Side-chain changes in a minibinder against a Roseobacteraceae PqqD family protein

The starting design is an 85-residue minibinder that pairs a short strand with a strand of its target, a PqqD family protein from Roseobacteraceae. Two binder helices lie against the target's sheet, and a loop reaches toward its helices. All structures and binding effects here are computed, not observed.

Target sequence: MARLLRQNEWLDVRQLEGQIFLIDEEGGRIHHLNETASALWRLLDTPATRKEVVAEFRFLFPEEDPVRLKSAIKGLLRDLVETGILKKSERQPPD

Starting binder: SIKELEKLLEKVKEALAEIFGEGAEFNLYSFDFRGKFSEEEARKKLKRDARAWMKFLREYAEEKKVDEEAEEEMEELEKELEELQ

A model of the two together, with the target as the first chain:
């Protein structure tokens, strides 16, 4: 069973110039996601597993090296979870 | 130049920190599958990022109803950004 990743709902979201700014006033932080990182953020409007996110990006960028793409996506997802931009849900068994 | 754009981006973040509050942290998240871009491509990306940050600063400052001094500072930053190629 894999945990679902979801957006941190406490962040104030601003979209500007095709990019996303996330405001965490309580934590005193502002995060900027460039266009590619913003695309990943928007994918998680529906919670998803890491494998699902990688699969979607491989579909969207079929000409990119799949090993490099997977590594980059996993690294970004880890960073976003560690900073509180994304959250892990409780594990749920499949229905 | 890239260094001038980076310095300008830092000034924009400093102006934002004065409005946002003491201890503000600013994080930039980007990733790129291809690795390194040409210097021209990198400069254009950085200028686009700086424009996004400047627009964010302007909108956030308006929401917080900043005073005339802060408004003048933002106008100077916007002029500097426009003058950089």
């Amino acid at each position: 069973m894999a945990r679902l990743l979801r957006q941190n709902e406490w962040l104030d979201v601003r979209q500007l110039e095709g990019q996303i700014f996330l405001i965490d006033e309580e934590g005193g932080r502002i995060h900027h996601l460039n266009e590619t990182a913003s695309a990943l953020w928007r994918l998680l409007d529906t919670p998803a597993t890491r494998k699902e996110v990688v699969a979607e990006f491989r579909f969207l960028f079929p000409e990119e090296d799949p090993v490099r793409l997977k590594s980059a996506i996993k690294g970004l997802l880890r960073d976003l979870v560690e900073t509180g931009i994304l959250k892990k849900s409780e594990r749920q068994p499949p229905d | 130049s890239i260094k001038e754009l980076e310095k300008l981006l830092e000034k924009v973040k400093e102006a934002l920190a004065e409005i946002f509050g003491e201890g503000a942290e600013f994080n930039l998240y980007s990733f790129d599958f291809r690795g390194k871009f040409s210097e021209e491509e990198a400069r254009k990306k950085l200028k686009r990022d700086a424009r996004a940050w400047m627009k964010f600063l302007r909108e956030y400052a308006e929401e917080k109803k900043v005073d005339e001094e802060a408004e003048e500072e933002m106008e100077e930053l916007e002029k500097e950004l426009e003058e950089l190629q």

Binder Glu25, Asn27 and Tyr29 make backbone hydrogen bonds with target Gly28, Ile30, His32 and Asn34. In the loop, binder Phe31 and Phe33 meet a largely nonpolar surface that includes target Phe57, Phe61, Leu69 and Ile73. The binder's second helix lays Trp53 and Phe56 over target Phe21 and Ile30, with salt bridges around them. Each trial mutates the incumbent, meaning the best design so far, and is judged against it.

Our model suggests that the first trial, p.Glu25Ser/p.Tyr29Met, leaves recognition of the target about the same. Both positions lie on the binder's strand and keep their backbone hydrogen bonds. Ser25 gives up contact with target Arg29. Met29 loses the tyrosine's hydrogen bond to target Thr83 and its contacts with His31, Leu76 and Ile85, but still touches Leu33, Leu80 and Thr83 and adds Asp79. A flexible nonpolar chain appears to be an adequate substitute. The starting design stays.

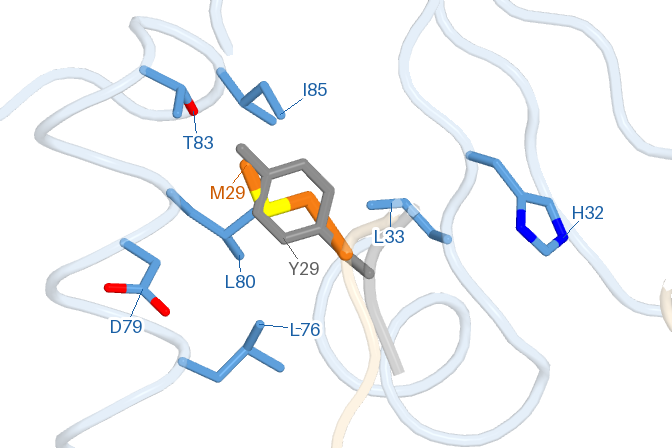
The p.Tyr29Met site with target Leu33, Leu80 and Thr83, showing the old side chain in gray, the new one in orange and target residues in blue. Throughout, dashed lines are the polar contacts of just the one model drawn; the text follows the consensus of the predictions, so the two can differ.

With p.Phe33Met/p.Ala52Asn, predicted affinity holds about steady. In the loop, Met33 keeps the phenylalanine's contacts with target Phe61, Glu64 and Leu69 and adds Phe57, so an aromatic ring seems dispensable there. On the second helix, Asn52 trades contact with target Glu17 for a hydrogen bond to Gln19 while staying against Phe21. Neither mutation is kept.

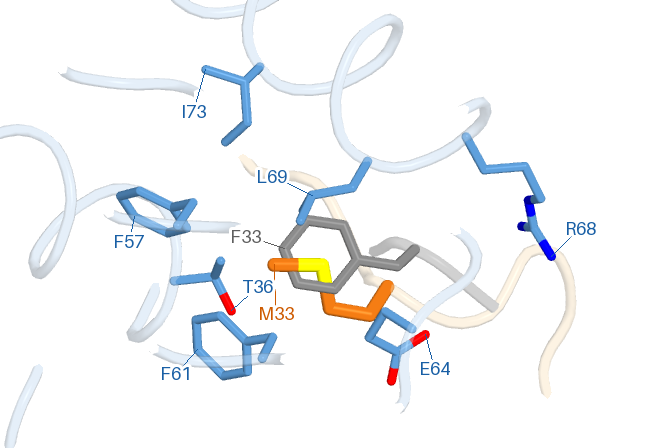
The p.Phe33Met site among target Phe57, Phe61, Glu64 and Leu69.

The pair p.Phe33Tyr/p.Lys64Leu may render the binder far less potent than the incumbent. The model cannot place this variant with confidence, so there are no new contacts to read. Tyr33 would bring a hydroxyl toward target Phe61 and Leu69, and Leu64 cannot form the lysine's salt bridge with target Glu25. Either could be costly, and both are dropped.

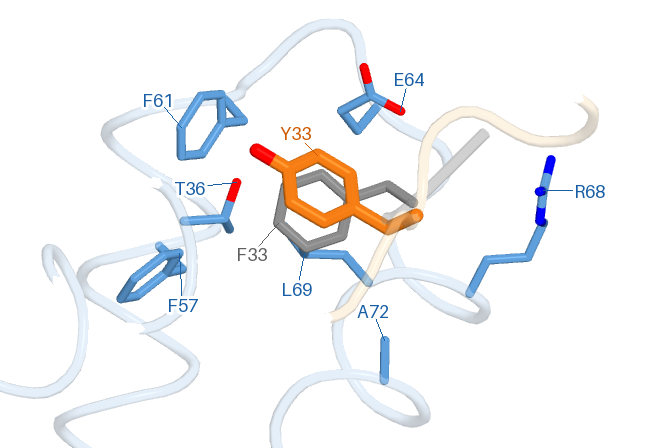
The p.Phe33Tyr site with target Phe61, Glu64 and Leu69.

As for p.Gly35Gln/p.Asp49Gln, predicted binding improves. Gly35 in the binder's loop only grazes target Arg68, whereas glutamine has a side chain to lay against it. On the second helix, Gln49 stays against target His32 but lacks the aspartate's hydrogen bond to Gln19. The added loop contact is a plausible source of the gain, though neither mutation is tested alone. Both enter the incumbent.

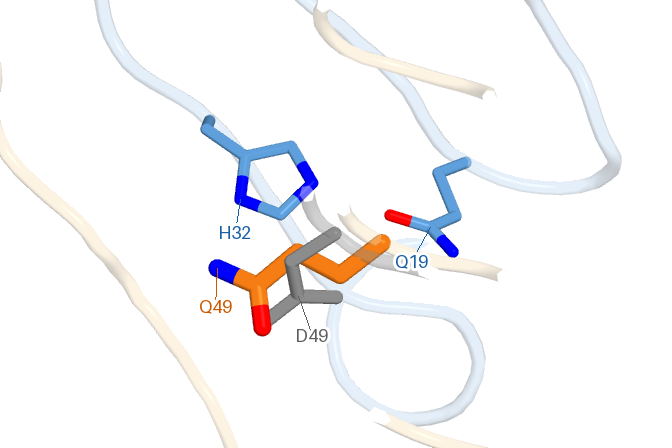
The p.Asp49Gln site beside target Gln19 and His32.

Were the binder to take on p.Tyr29Phe/p.Phe31Leu, the predicted result would be tighter binding. Phe29 loses the hydrogen bond to target Thr83, yet keeps the ring's packing and adds Asp79. In the incumbent, Phe31 touches target Thr36, Ala72 and Ile73; Leu31 retains these and also reaches Ala37, Phe57 and Leu76, though one backbone hydrogen bond, to Thr36, goes. The smaller, branched chain may settle better between the target's helices. Both mutations are carried forward.

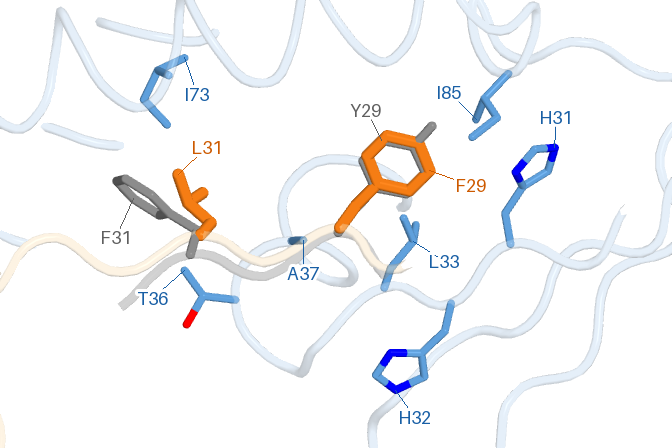
The p.Tyr29Phe/p.Phe31Leu sites with target His31, Leu33, Thr36, Ala37 and Ile73.

For the p.Phe29Met/p.Trp53Arg variant, computed affinity is about unchanged. Met29 again covers less than a ring does, touching target Leu33, Asp79 and Leu80. On the second helix, Arg53 preserves the tryptophan's contacts with target Phe21 and His32 and adds a hydrogen bond to His32, so its long chain and polar tip may compensate. The incumbent stands.

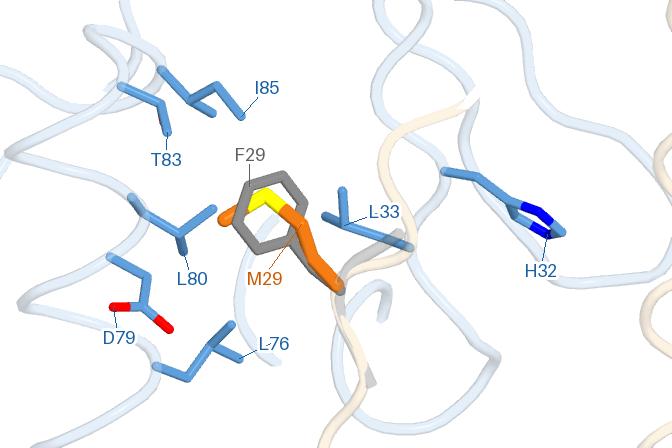
The p.Phe29Met site with target Leu33, Asp79 and Leu80.

Our model suggests that p.Asn27Phe/p.Tyr60Asp severely hinders recognition. Phe27 maintains the strand pairing and lies against target Arg29 and His31, but cannot make the asparagine's hydrogen bond to His31. On the second helix, Asp60 loses the tyrosine's packing on target Ile23 and its hydrogen bond to target Glu25, an acid that may now repel it. Two polar links vanish together, so the blame cannot be divided. The pair is discarded.

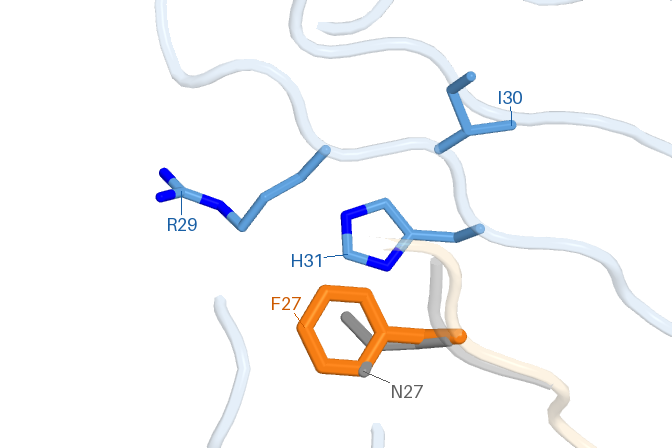
The p.Asn27Phe site with target Arg29, Ile30 and His31.

With p.Phe26Glu/p.Phe56Tyr, predicted affinity falls sharply. Binder Phe26 rests on target Ile30 from the strand, whereas Glu26 hardly reaches it and brings a charge to a nonpolar patch. Tyr56 keeps the contacts with target Leu16, Phe21, Ile23 and Ile30, losing Arg14. The glutamate looks the more disruptive change, although the added hydroxyl could also cost something. Neither is retained.

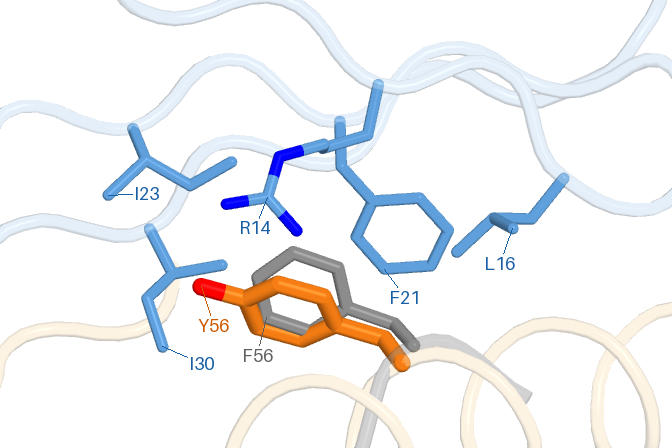
The p.Phe56Tyr site with target Leu16, Phe21, Ile23 and Ile30.

The pair p.Ala24Asn/p.Asn27Asp may make the binder less potent than the incumbent. Asn24, just before the strand, packs against target Gly28, which alanine only brushes. Asp27 keeps the asparagine's contacts and adds a salt bridge with target Arg29. These gains do not explain the decline, which may instead reflect binder Phe20 losing target Ile23 and Glu25, and binder Ser30 losing target Asn34. The incumbent is unchanged.

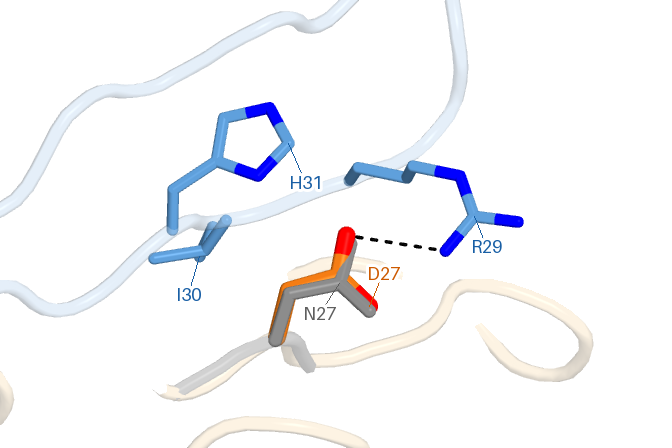
The p.Asn27Asp site beside target Arg29, Ile30 and His31.

On the matter of p.Ala24Val/p.Phe33Pro, modelled binding improves. Val24 reaches target Arg29 and Ile30, adding nonpolar cover beside the strand. Pro33 touches fewer residues than phenylalanine, retaining target Thr36, Phe61 and Leu69, but its backbone hydrogen-bonds to Arg68. Nearby, binder Asp32 gains a hydrogen bond to target Asn34, and binder Gln35 one to Arg68. Proline may hold the loop in a shape that suits these bonds, though its share cannot be separated from valine's. Both join the incumbent.

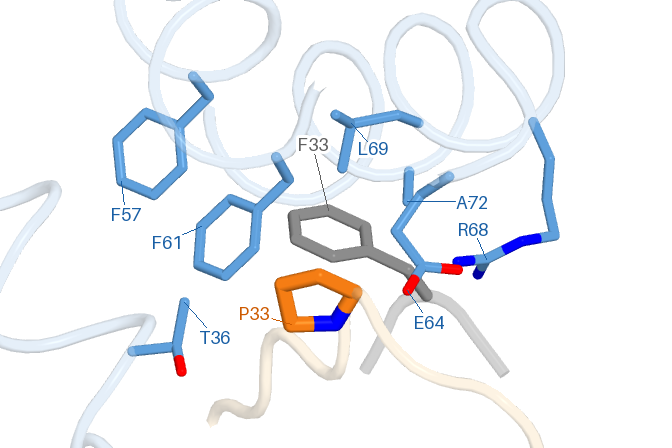
The p.Phe33Pro site with target Thr36, Phe61, Arg68 and Leu69.

Were the binder to adopt p.Leu31Asn/p.Gln35Arg, a large loss of binding would be expected. Asn31 gives up the leucine's nonpolar contacts and only skims target Asn34 and Thr36. Arg35 loses the glutamine's hydrogen bond to target Arg68 and brings a like charge near it. Binder Asp32 and Pro33 shed contacts too, suggesting that the loop as a whole lifts away. Both mutations are rejected.

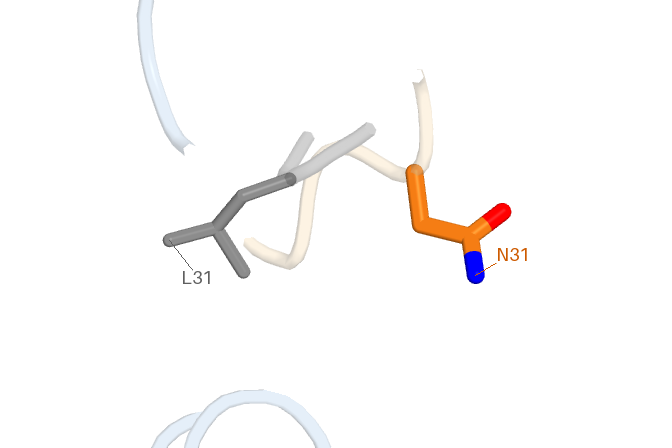
The p.Leu31Asn site, with the old binder laid onto the new pose and no target residue near enough to draw.

For the p.Phe26Tyr/p.Arg34Phe variant, predicted affinity declines. Tyr26 still rests on target Ile30. In the loop, Arg34 has little contact with the target, while Phe34 packs against Glu64, Leu69 and Ala72. However, binder Leu31 loses target Ala37 and its backbone bond to Asn34, and binder Asp32 loses its backbone bond to Arg68. The new packing may come at the expense of the loop's existing fit. The incumbent stays.

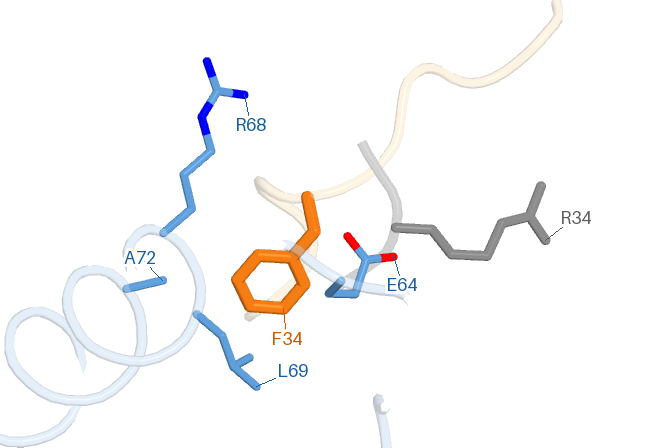
The p.Arg34Phe site with target Glu64, Arg68, Leu69 and Ala72.

Our model suggests that p.Phe26Leu/p.Trp53Arg greatly weakens recognition. Leu26 still touches target Ile30, but neighbouring binder Asn27 loses its hold on target His31. Arg53 hydrogen-bonds to target His32 as before, this time without touching Phe21. Since arginine was tolerated earlier, suspicion falls on the leucine or on removing two aromatic rings at once, although the incumbent has changed in between. Neither mutation is kept.

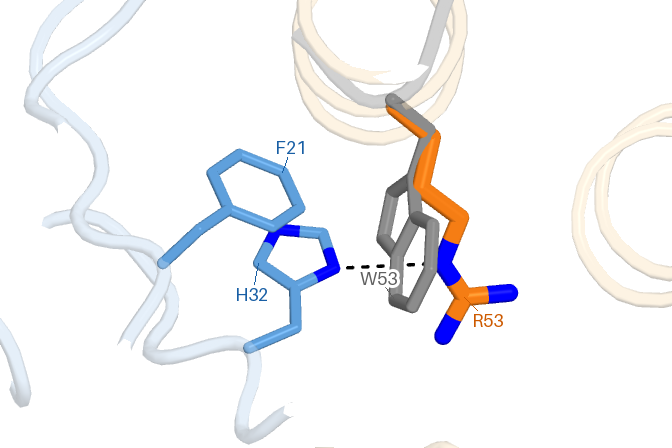
The p.Trp53Arg site with target Phe21 and His32.

With p.Arg34Met/p.Lys55Met, computed affinity falls. Met34 packs against target Glu64 and Leu69, and binder Leu31 and Asp32 lose the same contacts as with Phe34, which strengthens the inference that a nonpolar residue here pulls the loop out of position. On the second helix, Met55 still touches target Leu16 and Glu17 but forfeits the salt bridge with Glu17, a second possible cost. The pair is dropped.

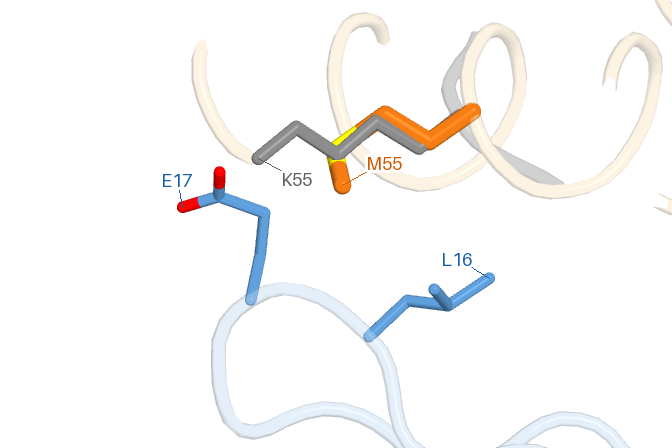
The p.Lys55Met site beside target Leu16 and Glu17.

The pair p.Gln49Glu/p.Tyr60Ile may leave the binder about as potent as the incumbent. Glu49 lies against target His32 as glutamine does. Ile60 loses the hydrogen bond to target Glu25 and keeps only a faint contact with Ile23. Those tyrosine contacts therefore seem dispensable, and the earlier loss with Asp60 more likely involves its charge or the accompanying Phe27. The incumbent is retained.

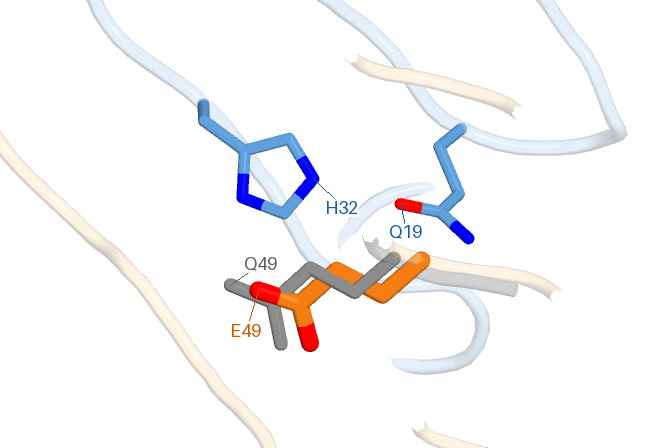
The p.Gln49Glu site with target Gln19 and His32.

As for p.Arg51Pro/p.Glu63Arg, predicted binding suffers badly. No reliable pose emerges, so any explanation rests on chemistry. Arg51 lies against target Glu17 from within the second helix, which proline could kink. Glu63 forms a salt bridge with target Arg14, and arginine would turn that attraction into repulsion. Both mutations are discarded.

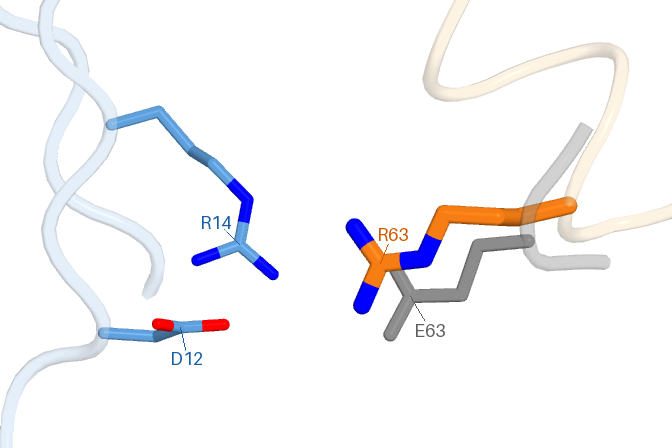
The p.Glu63Arg site with target Asp12 and Arg14.

Were the binder to carry p.Phe20Asn/p.Phe29Leu, the model would predict much weaker binding. From the first helix, Phe20 covers target Glu25, Gly28 and Ile30, while Asn20 scarcely meets Ile30. Leu29 keeps the backbone pairing, but its packing shrinks to target Leu33. Methionine, tolerated twice here, also reached Asp79 and Leu80, so reach may matter more than aromaticity. Either loss of cover could drive the result, and the incumbent stands.

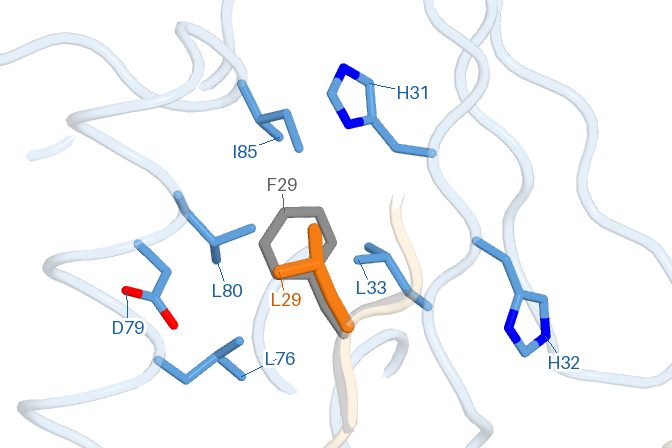
The p.Phe29Leu site with target Leu33, Leu76, Leu80 and Ile85.

For the p.Pro33Ala/p.Glu59Lys variant, predicted affinity declines. Ala33 makes no lasting contact with the target, losing proline's packing and its backbone bond to Arg68, and binder Leu31 and Asp32 lose backbone bonds as well. This fits a need for either bulk or rigidity at position 33. On the second helix, Lys59 touches target Leu16 as glutamate does, though its reversed charge may also count. Neither is kept.

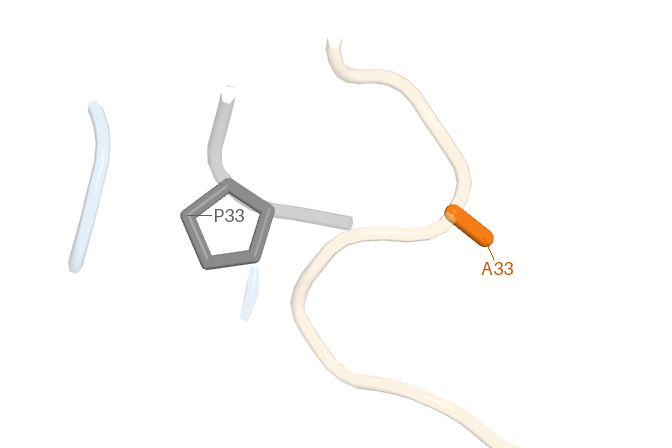
The p.Pro33Ala site, with the old binder overlaid on the new pose and no target residue close enough to show.

The best design overall carries p.Ala24Val/p.Tyr29Phe/p.Phe31Leu/p.Phe33Pro/p.Gly35Gln/p.Asp49Gln. It is predicted to bind far better than the starting design, with a confidently modelled interface.

Final binder: SIKELEKLLEKVKEALAEIFGEGVEFNLFSLDPRQKFSEEEARKKLKRQARAWMKFLREYAEEKKVDEEAEEEMEELEKELEELQ

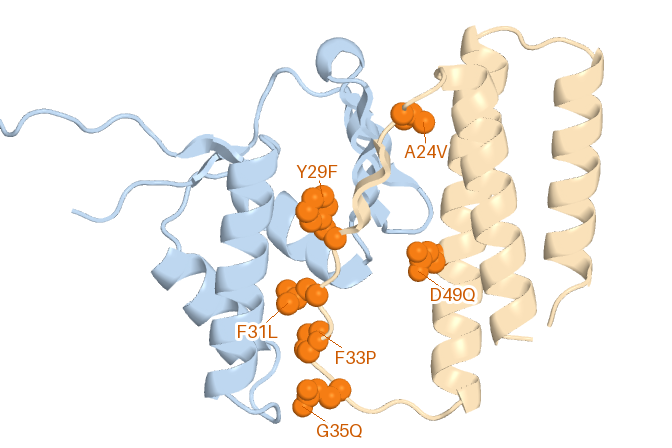
The final complex, with the target pale blue, the binder pale orange and side chains that differ from the start as orange spheres.

Because the mutations come in pairs, preferences at single positions remain inferences. The predictions favor a binder strand paired along target Gly28 to Asn34, with Asn27 bonding to target His31 and phenylalanine or methionine at position 29 reaching toward target Leu80. They favor nonpolar cover over target Phe21, Ile23 and Ile30, supplied by binder Phe20, Val24, Phe26, Trp53 and Phe56; every variant replacing Phe26 fares worse. In the loop, they favor Leu31 between the target's helices, Pro33 against target Phe61 and Leu69, and Gln35 bonding to target Arg68. Binder positions 49, 52 and 60 appear more forgiving.

The predictions also favor keeping the salt bridges from binder Lys55, Glu63 and Lys64 to target Glu17, Arg14 and Glu25, respectively. They weigh against polar residues at binder positions 20, 26 and 31, nonpolar residues at 34, proline within the second helix, and like charges facing across the interface, and against gaining a contact at the cost of the loop's backbone hydrogen bonds.